Q: A histidine sits beside a patch of methionines and leucine on our target, the Clp protease adapter ClpS. How does this minibinder meet that surface?

Target: MPPVSRRLAAGPDGEGNGDGGKSGVETGTVTKTRPKTKRPSLYRVLLLNDDYTPMEFVVLVLQDVFNKSREDAMQIMLHVHQTGVGECGVYPYEVAETKVTRVMDTARKNQHPLQCVMEKQ

Starting binder: QSAFVRAAMRVFRLWVAGELTGGDADQGVREAEQVLREAATPEEKRQARKDLKFMRRWRAHLKKLLREAQ

A: All structures here are computed, and every verdict on binding comes from a prediction of the interface, not a measurement. Binder Phe4 and Phe54, on helices 1 and 3, rest against that histidine, target His81, and against target Leu78. Binder Phe12 and Trp58 touch target Met74. Each trial mutates the parent, meaning the best binder so far, and residues are the binder's unless marked as the target's.

Q: What do Trp15 to Tyr and Trp58 to Phe do?

A: Computed binding goes down. Phe58 still meets target Met55 and Met74, but Tyr15 loses the tryptophan's contact with target Pro3, and Gln47 leaves target Gln82. The smaller rings may bury less surface.

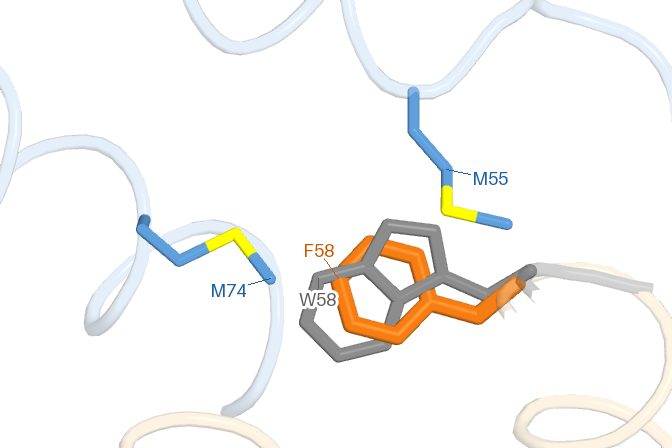
Trp58 to Phe near target Met55 and Met74, with the old side chain gray, the new orange and the target's residues blue. These views use one predicted model apiece and draw its polar contacts as dashes; the text follows the consensus of the predictions, so the two can differ.

Q: And Met9 to Asn, Val16 to Ile, Lys50 to Met and Arg57 to Lys?

A: Computed binding goes down sharply, and no reliable pose emerges. Met9 lay against target Glu71, Met74, Gln75 and Leu78, a partly greasy surface that short, polar asparagine may suit poorly.

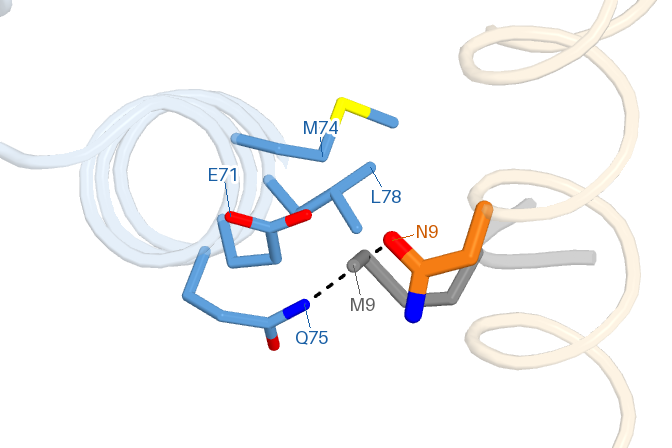
Met9 to Asn, with target Glu71, Met74, Gln75 and Leu78.

Q: What about Arg13 to Glu, Gly18 to Leu, Phe54 to Ser and Arg57 to Glu?

A: They send computed binding far down, leaving the placement uncertain. Arg13 paired with target Glu71, and Arg57 bonded to target Asp51's backbone, so the glutamates may be repelled. Serine also removes the ring covering target Met77, Leu78 and His81.

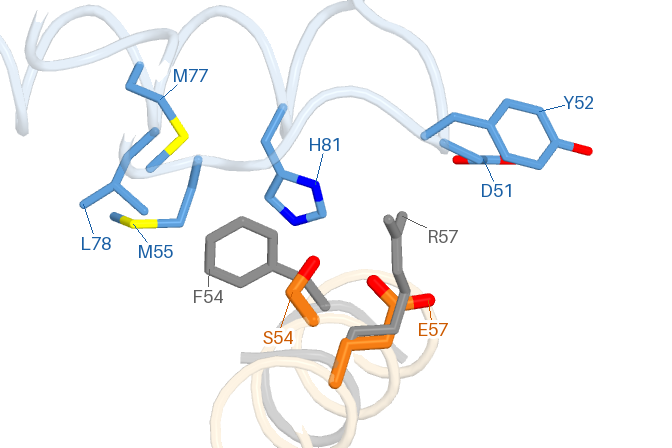
Phe54 to Ser and Arg57 to Glu, with target Asp51, Met77, Leu78 and His81.

Q: Trp15 to Met with Trp58 to Ile?

A: Computed binding goes down steeply, without a trustworthy pose. The tryptophans touched target Pro3, Met55 and Met74, and nonaromatic replacements probably cover less.

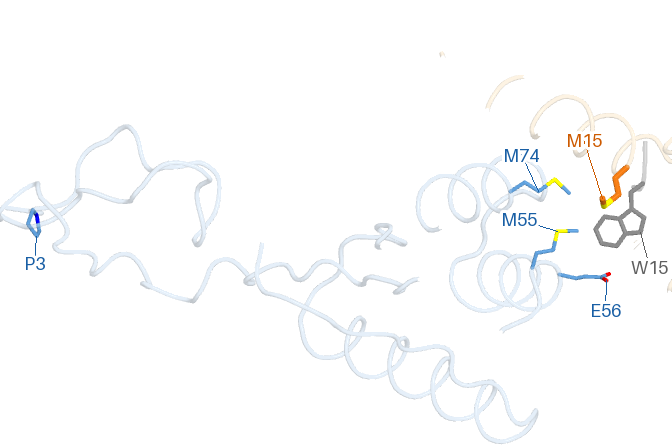
Trp15 to Met, with target Pro3, Met55, Glu56 and Met74.

Q: How do the binder's Asp51 to Lys and Phe54 to Gly fare?

A: Computed binding goes far down, and the docking is unresolved. The aspartate hydrogen-bonded to target His81 and Gln82. Glycine strips away the ring beside target His81 and may loosen helix 3.

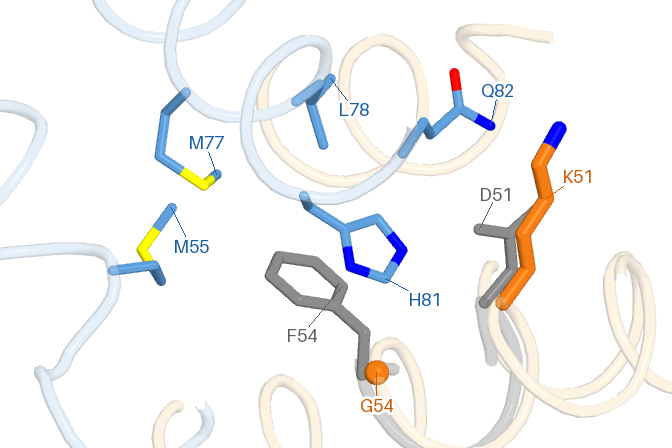
Phe54 to Gly and Asp51 to Lys, with target Leu78, His81 and Gln82.

Q: What follows from Trp15 to Tyr, Lys53 to Arg, Trp58 to Phe and His61 to Tyr?

A: Computed binding goes up, and all four mutations enter the parent. In a shifted pose, Tyr15 hydrogen-bonds to target Arg70, and Phe58 meets target Met55 and Met77. Arg53 bonds to target Asp51's backbone, where lysine had no lasting contact. Tyr61 trades histidine's hydrogen bond to target Glu56 for packing across target Met55, Glu56, Val59 and Met74. Since Tyr15 and Phe58 lost ground as a pair, the gain seems to need Arg53, Tyr61 or both.

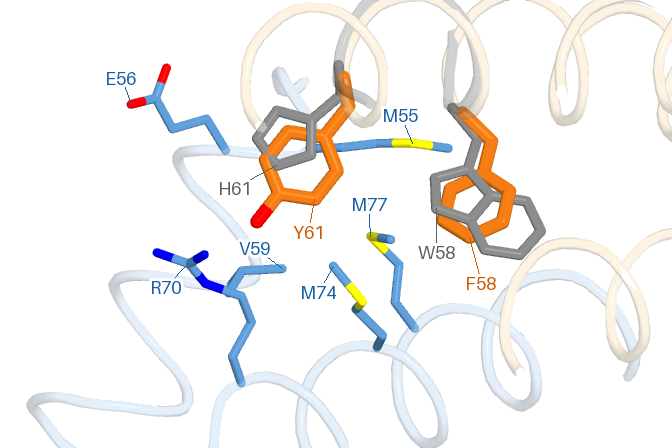
His61 to Tyr and Trp58 to Phe, with target Met55, Glu56, Val59, Met74 and Met77.

Q: What of Phe4 to Asp, Val16 to Pro, Phe54 to Tyr and Phe58 to Ala?

A: Against the new parent, computed binding goes down heavily, with no dependable pose. Aspartate puts charge where Phe4 covered target Leu78, alanine removes the ring on target Met55 and Met77, and proline may distort helix 1.

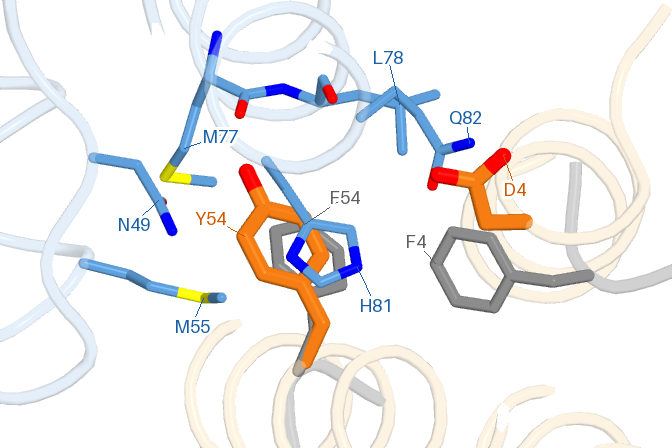
Phe54 to Tyr and Phe4 to Asp, with target Met55, Leu78, His81 and Gln82.

Q: Ala8 to Val, Phe12 to Ser, Val16 to Leu and Arg57 to Phe?

A: Computed binding goes a long way down, and the new contacts are unclear. Serine probably cannot span target Glu71, Met74 and Gln75 as Phe12 did, and a phenyl ring cannot replace Arg57's hydrogen bond to target Thr53's backbone.

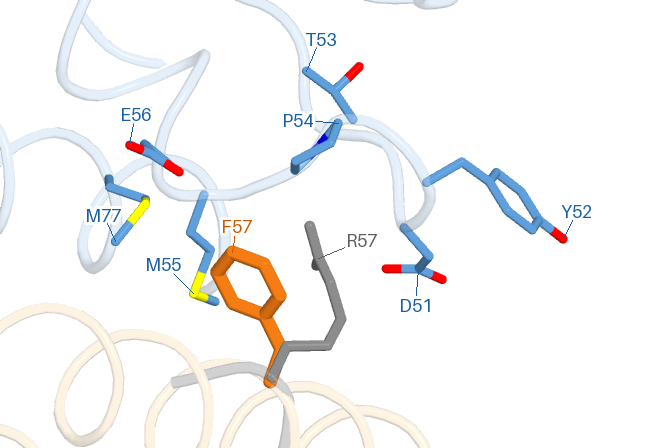
Arg57 to Phe, with target Asp51, Thr53 and Met55.

Q: And Phe12 to Tyr, Gln47 to Arg, Phe54 to Leu and Leu65 to Lys?

A: This trial takes computed binding far down and gives no credible pose. Leucine may fit target Met55, Leu78 and His81 less well than Phe54, while Lys65 brings positive charge where leucine touched target Arg70.

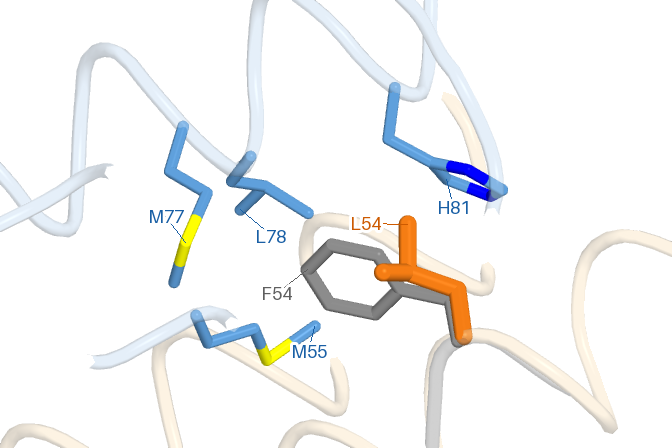
Phe54 to Leu, with target Met55, Met77, Leu78 and His81.

Q: Suppose we take Phe4 to Ile and Phe58 to Ile?

A: Computed binding goes down sharply, with the binder's position in doubt. Phe4 covered target Leu78, His81 and Gln82, and Phe58 target Met55 and Met77. Hydrophobicity alone seems insufficient at one or both positions.

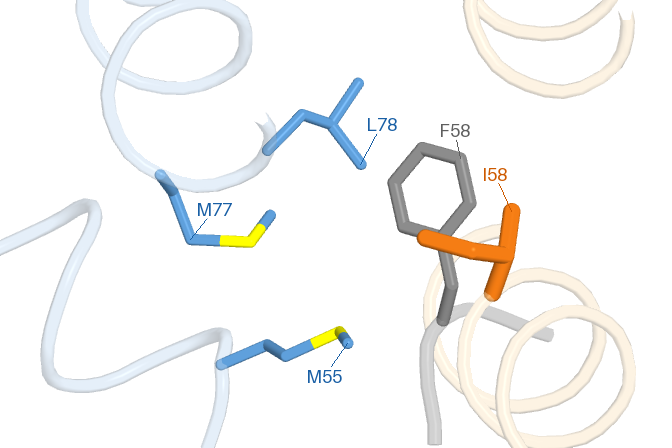
Phe58 to Ile, with target Met55, Met77 and Leu78.

Q: Leu62 to Asn with Lys64 to Arg?

A: Computed binding goes far down. Arg64 keeps the salt bridge to target Glu56, but Asn62 loses a glancing contact with target Met74. Elsewhere, Phe12 leaves target Glu71, Phe58 leaves target Met77, and Arg53 loses its backbone bond. Perhaps Leu62 supports the binder's own packing.

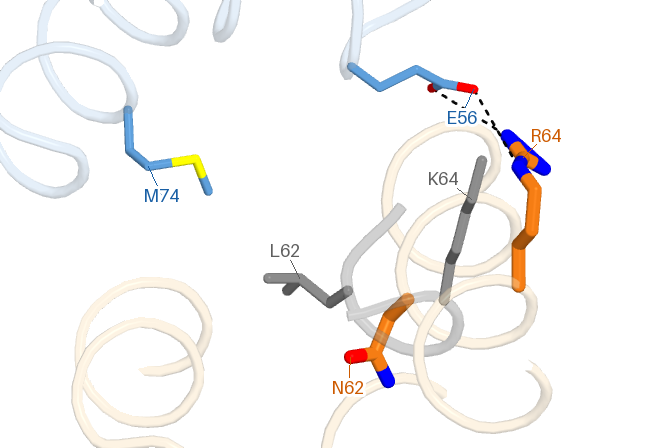
Lys64 to Arg and Leu62 to Asn, with target Glu56 and Met74.

Q: What happens with Phe12 to Arg and Tyr61 to Ile?

A: Computed binding goes down greatly, and no pose is convincing. Both rings bordered target Met74, so its hydrophobic cover probably suffers.

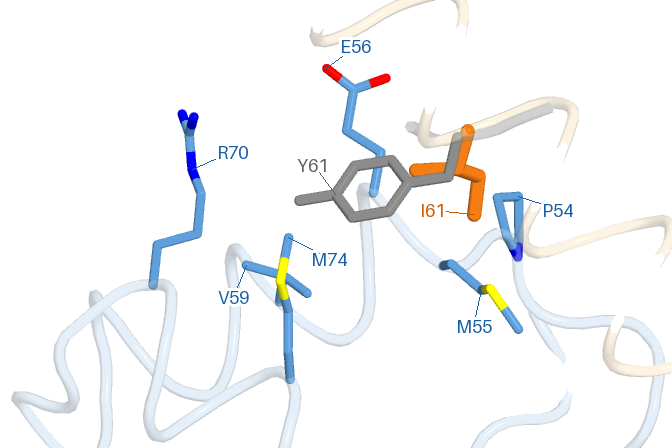
Tyr61 to Ile, with target Met55, Glu56, Val59 and Met74.

Q: Ala25 to Leu and Lys in place of Arg53?

A: With Ala25 to Leu and Arg53 to Lys, computed binding goes down. Position 25, on helix 2, has no steady target contact either way. Lys53 forms a salt bridge with target Asp51 instead of the backbone bond, and Tyr15 loses its bond to target Arg70. Charge alone may not replace arginine's geometry.

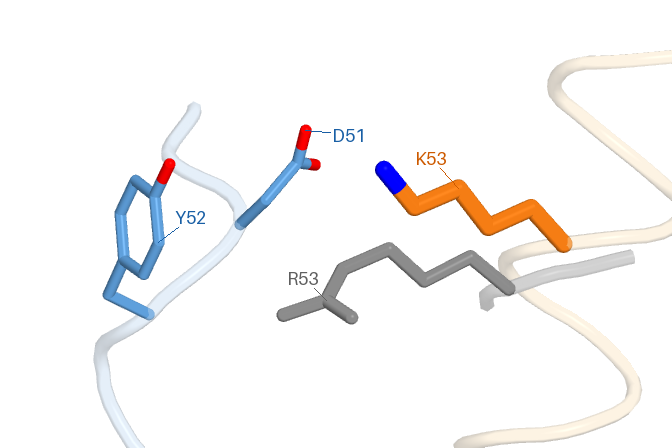
Arg53 to Lys, with target Asp51 and Tyr52.

Q: How about Arg57 to Leu and Leu65 to Phe?

A: They push computed binding far down, leaving no reliable placement. Leucine's side chain cannot bond to target Thr53 as arginine did, and Phe65 adds bulk where Leu65 met target Arg70. Either could matter.

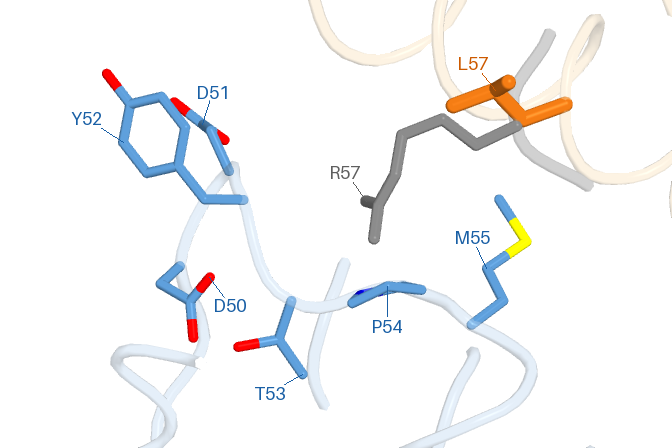
Arg57 to Leu, with target Asp51, Thr53 and Met55.

Q: Arg57 to Ser, Tyr61 to His, Lys64 to Phe and Leu65 to Trp?

A: Computed binding goes down steeply, and the pose moves. His61 bonds to target Glu56, and Trp65 reaches target Glu56 and Met74. That apparently cannot offset losing Arg57's backbone bond, Lys64's salt bridge and much of Tyr61's packing.

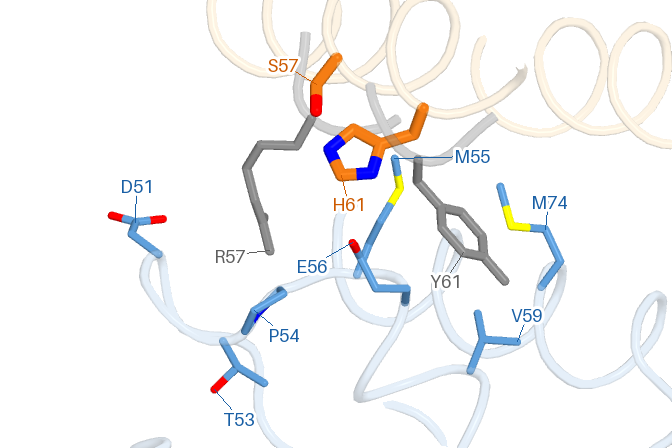
Tyr61 to His and Arg57 to Ser, with target Thr53, Met55 and Glu56.

Q: What about Tyr61 to Phe and Lys64 to Arg?

A: Computed binding holds about level, so the parent stays. Phe61 keeps tyrosine's packing partners and adds target Met77, while Arg64 still pairs with target Glu56. The ring and the positive charge appear to be what count.

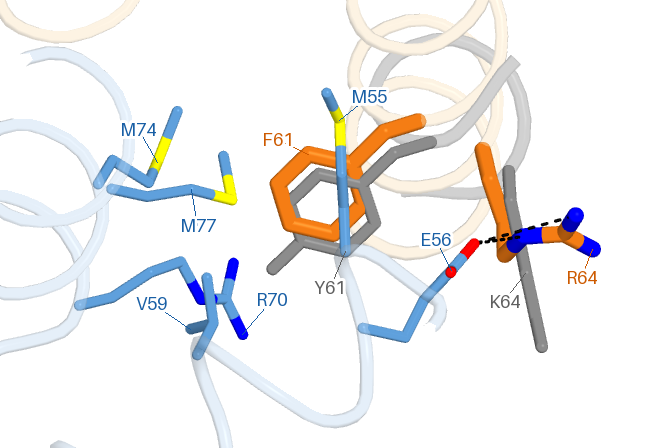
Tyr61 to Phe and Lys64 to Arg, with target Met55, Glu56, Met74 and Met77.

Q: And Tyr61 to Asp with Lys64 to Glu?

A: Computed binding goes far down. The pose shifts, and neither acid keeps a steady target contact. Both old residues touched target Glu56, so repulsion probably compounds the lost packing.

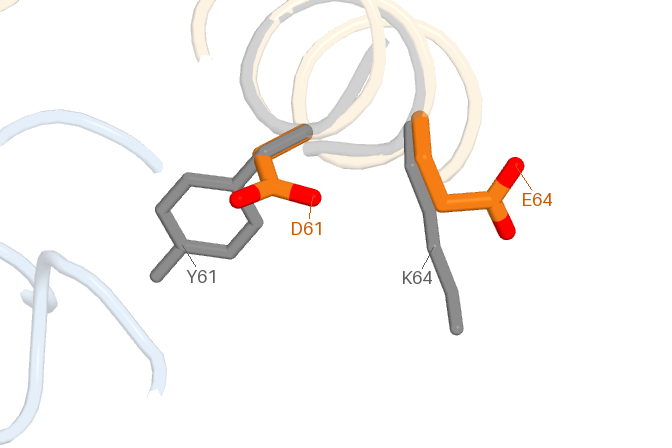
A close-up of Tyr61 to Asp and Lys64 to Glu.

Q: Ala8 to Phe with Lys50 to Arg?

A: Computed binding goes up, and both mutations join the parent. Phe8 offers target Leu78 a larger hydrophobic face than alanine did. Lysine only grazed target His81, whereas Arg50 lies against it and bonds to its backbone. Phe54 also gains target Met77 as Phe58 loses it, and Tyr61 bonds to target Arg70. Neither mutation can be credited alone.

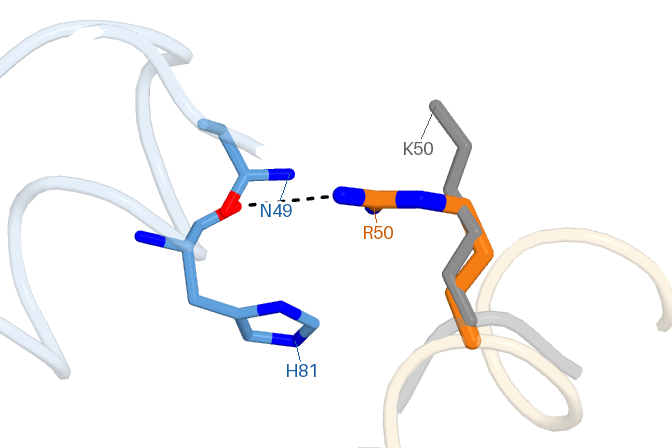
Lys50 to Arg, with target Asn49 and His81.

Q: Val5 to Ser with Leu65 to Phe?

A: Computed binding goes down sharply. Ser5 hydrogen-bonds to target Gln82, which valine only brushed, and Phe65 meets target Arg70 as leucine did. These contacts do not explain the drop.

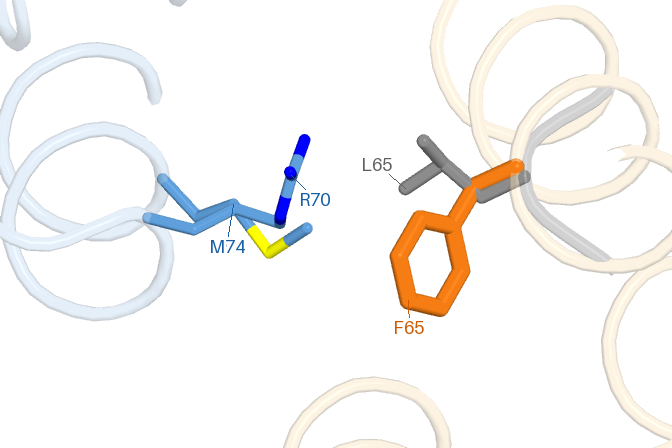
Leu65 to Phe, with target Arg70 and Met74.

Q: Which design comes out best?

A: The one carrying Phe8, Tyr15, Arg50, Arg53, Phe58 and Tyr61. Its computed binding is far above the start's, and its interface is confidently predicted.

Final binder: QSAFVRAFMRVFRLYVAGELTGGDADQGVREAEQVLREAATPEEKRQARRDLRFMRRFRAYLKKLLREAQ

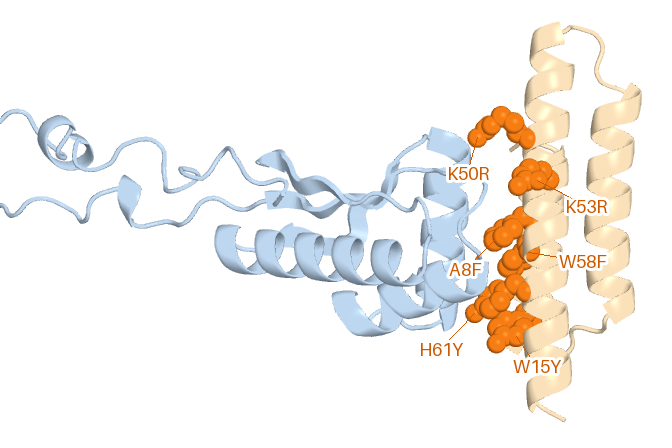
The final complex, with the target pale blue, the binder pale orange and side chains that differ from the start as orange spheres.

Q: So what does this target want from a binder?

A: The predictions favor an aromatic center: Phe4, Phe8 and Phe54 around target Leu78, and Phe12, Tyr15, Phe58 and Tyr or Phe at 61 around target Met74. At the rim they favor arginines at 50, 53 and 57, bonding to the backbone of target His81, Asp51 and Thr53 respectively, plus a positive residue at 64 facing target Glu56.

They disfavor swapping the central rings for small, branched or charged side chains, placing acids near the target's acids, and disturbing Leu62 or Leu65. Because the mutations come in groups, each single-position preference remains an inference.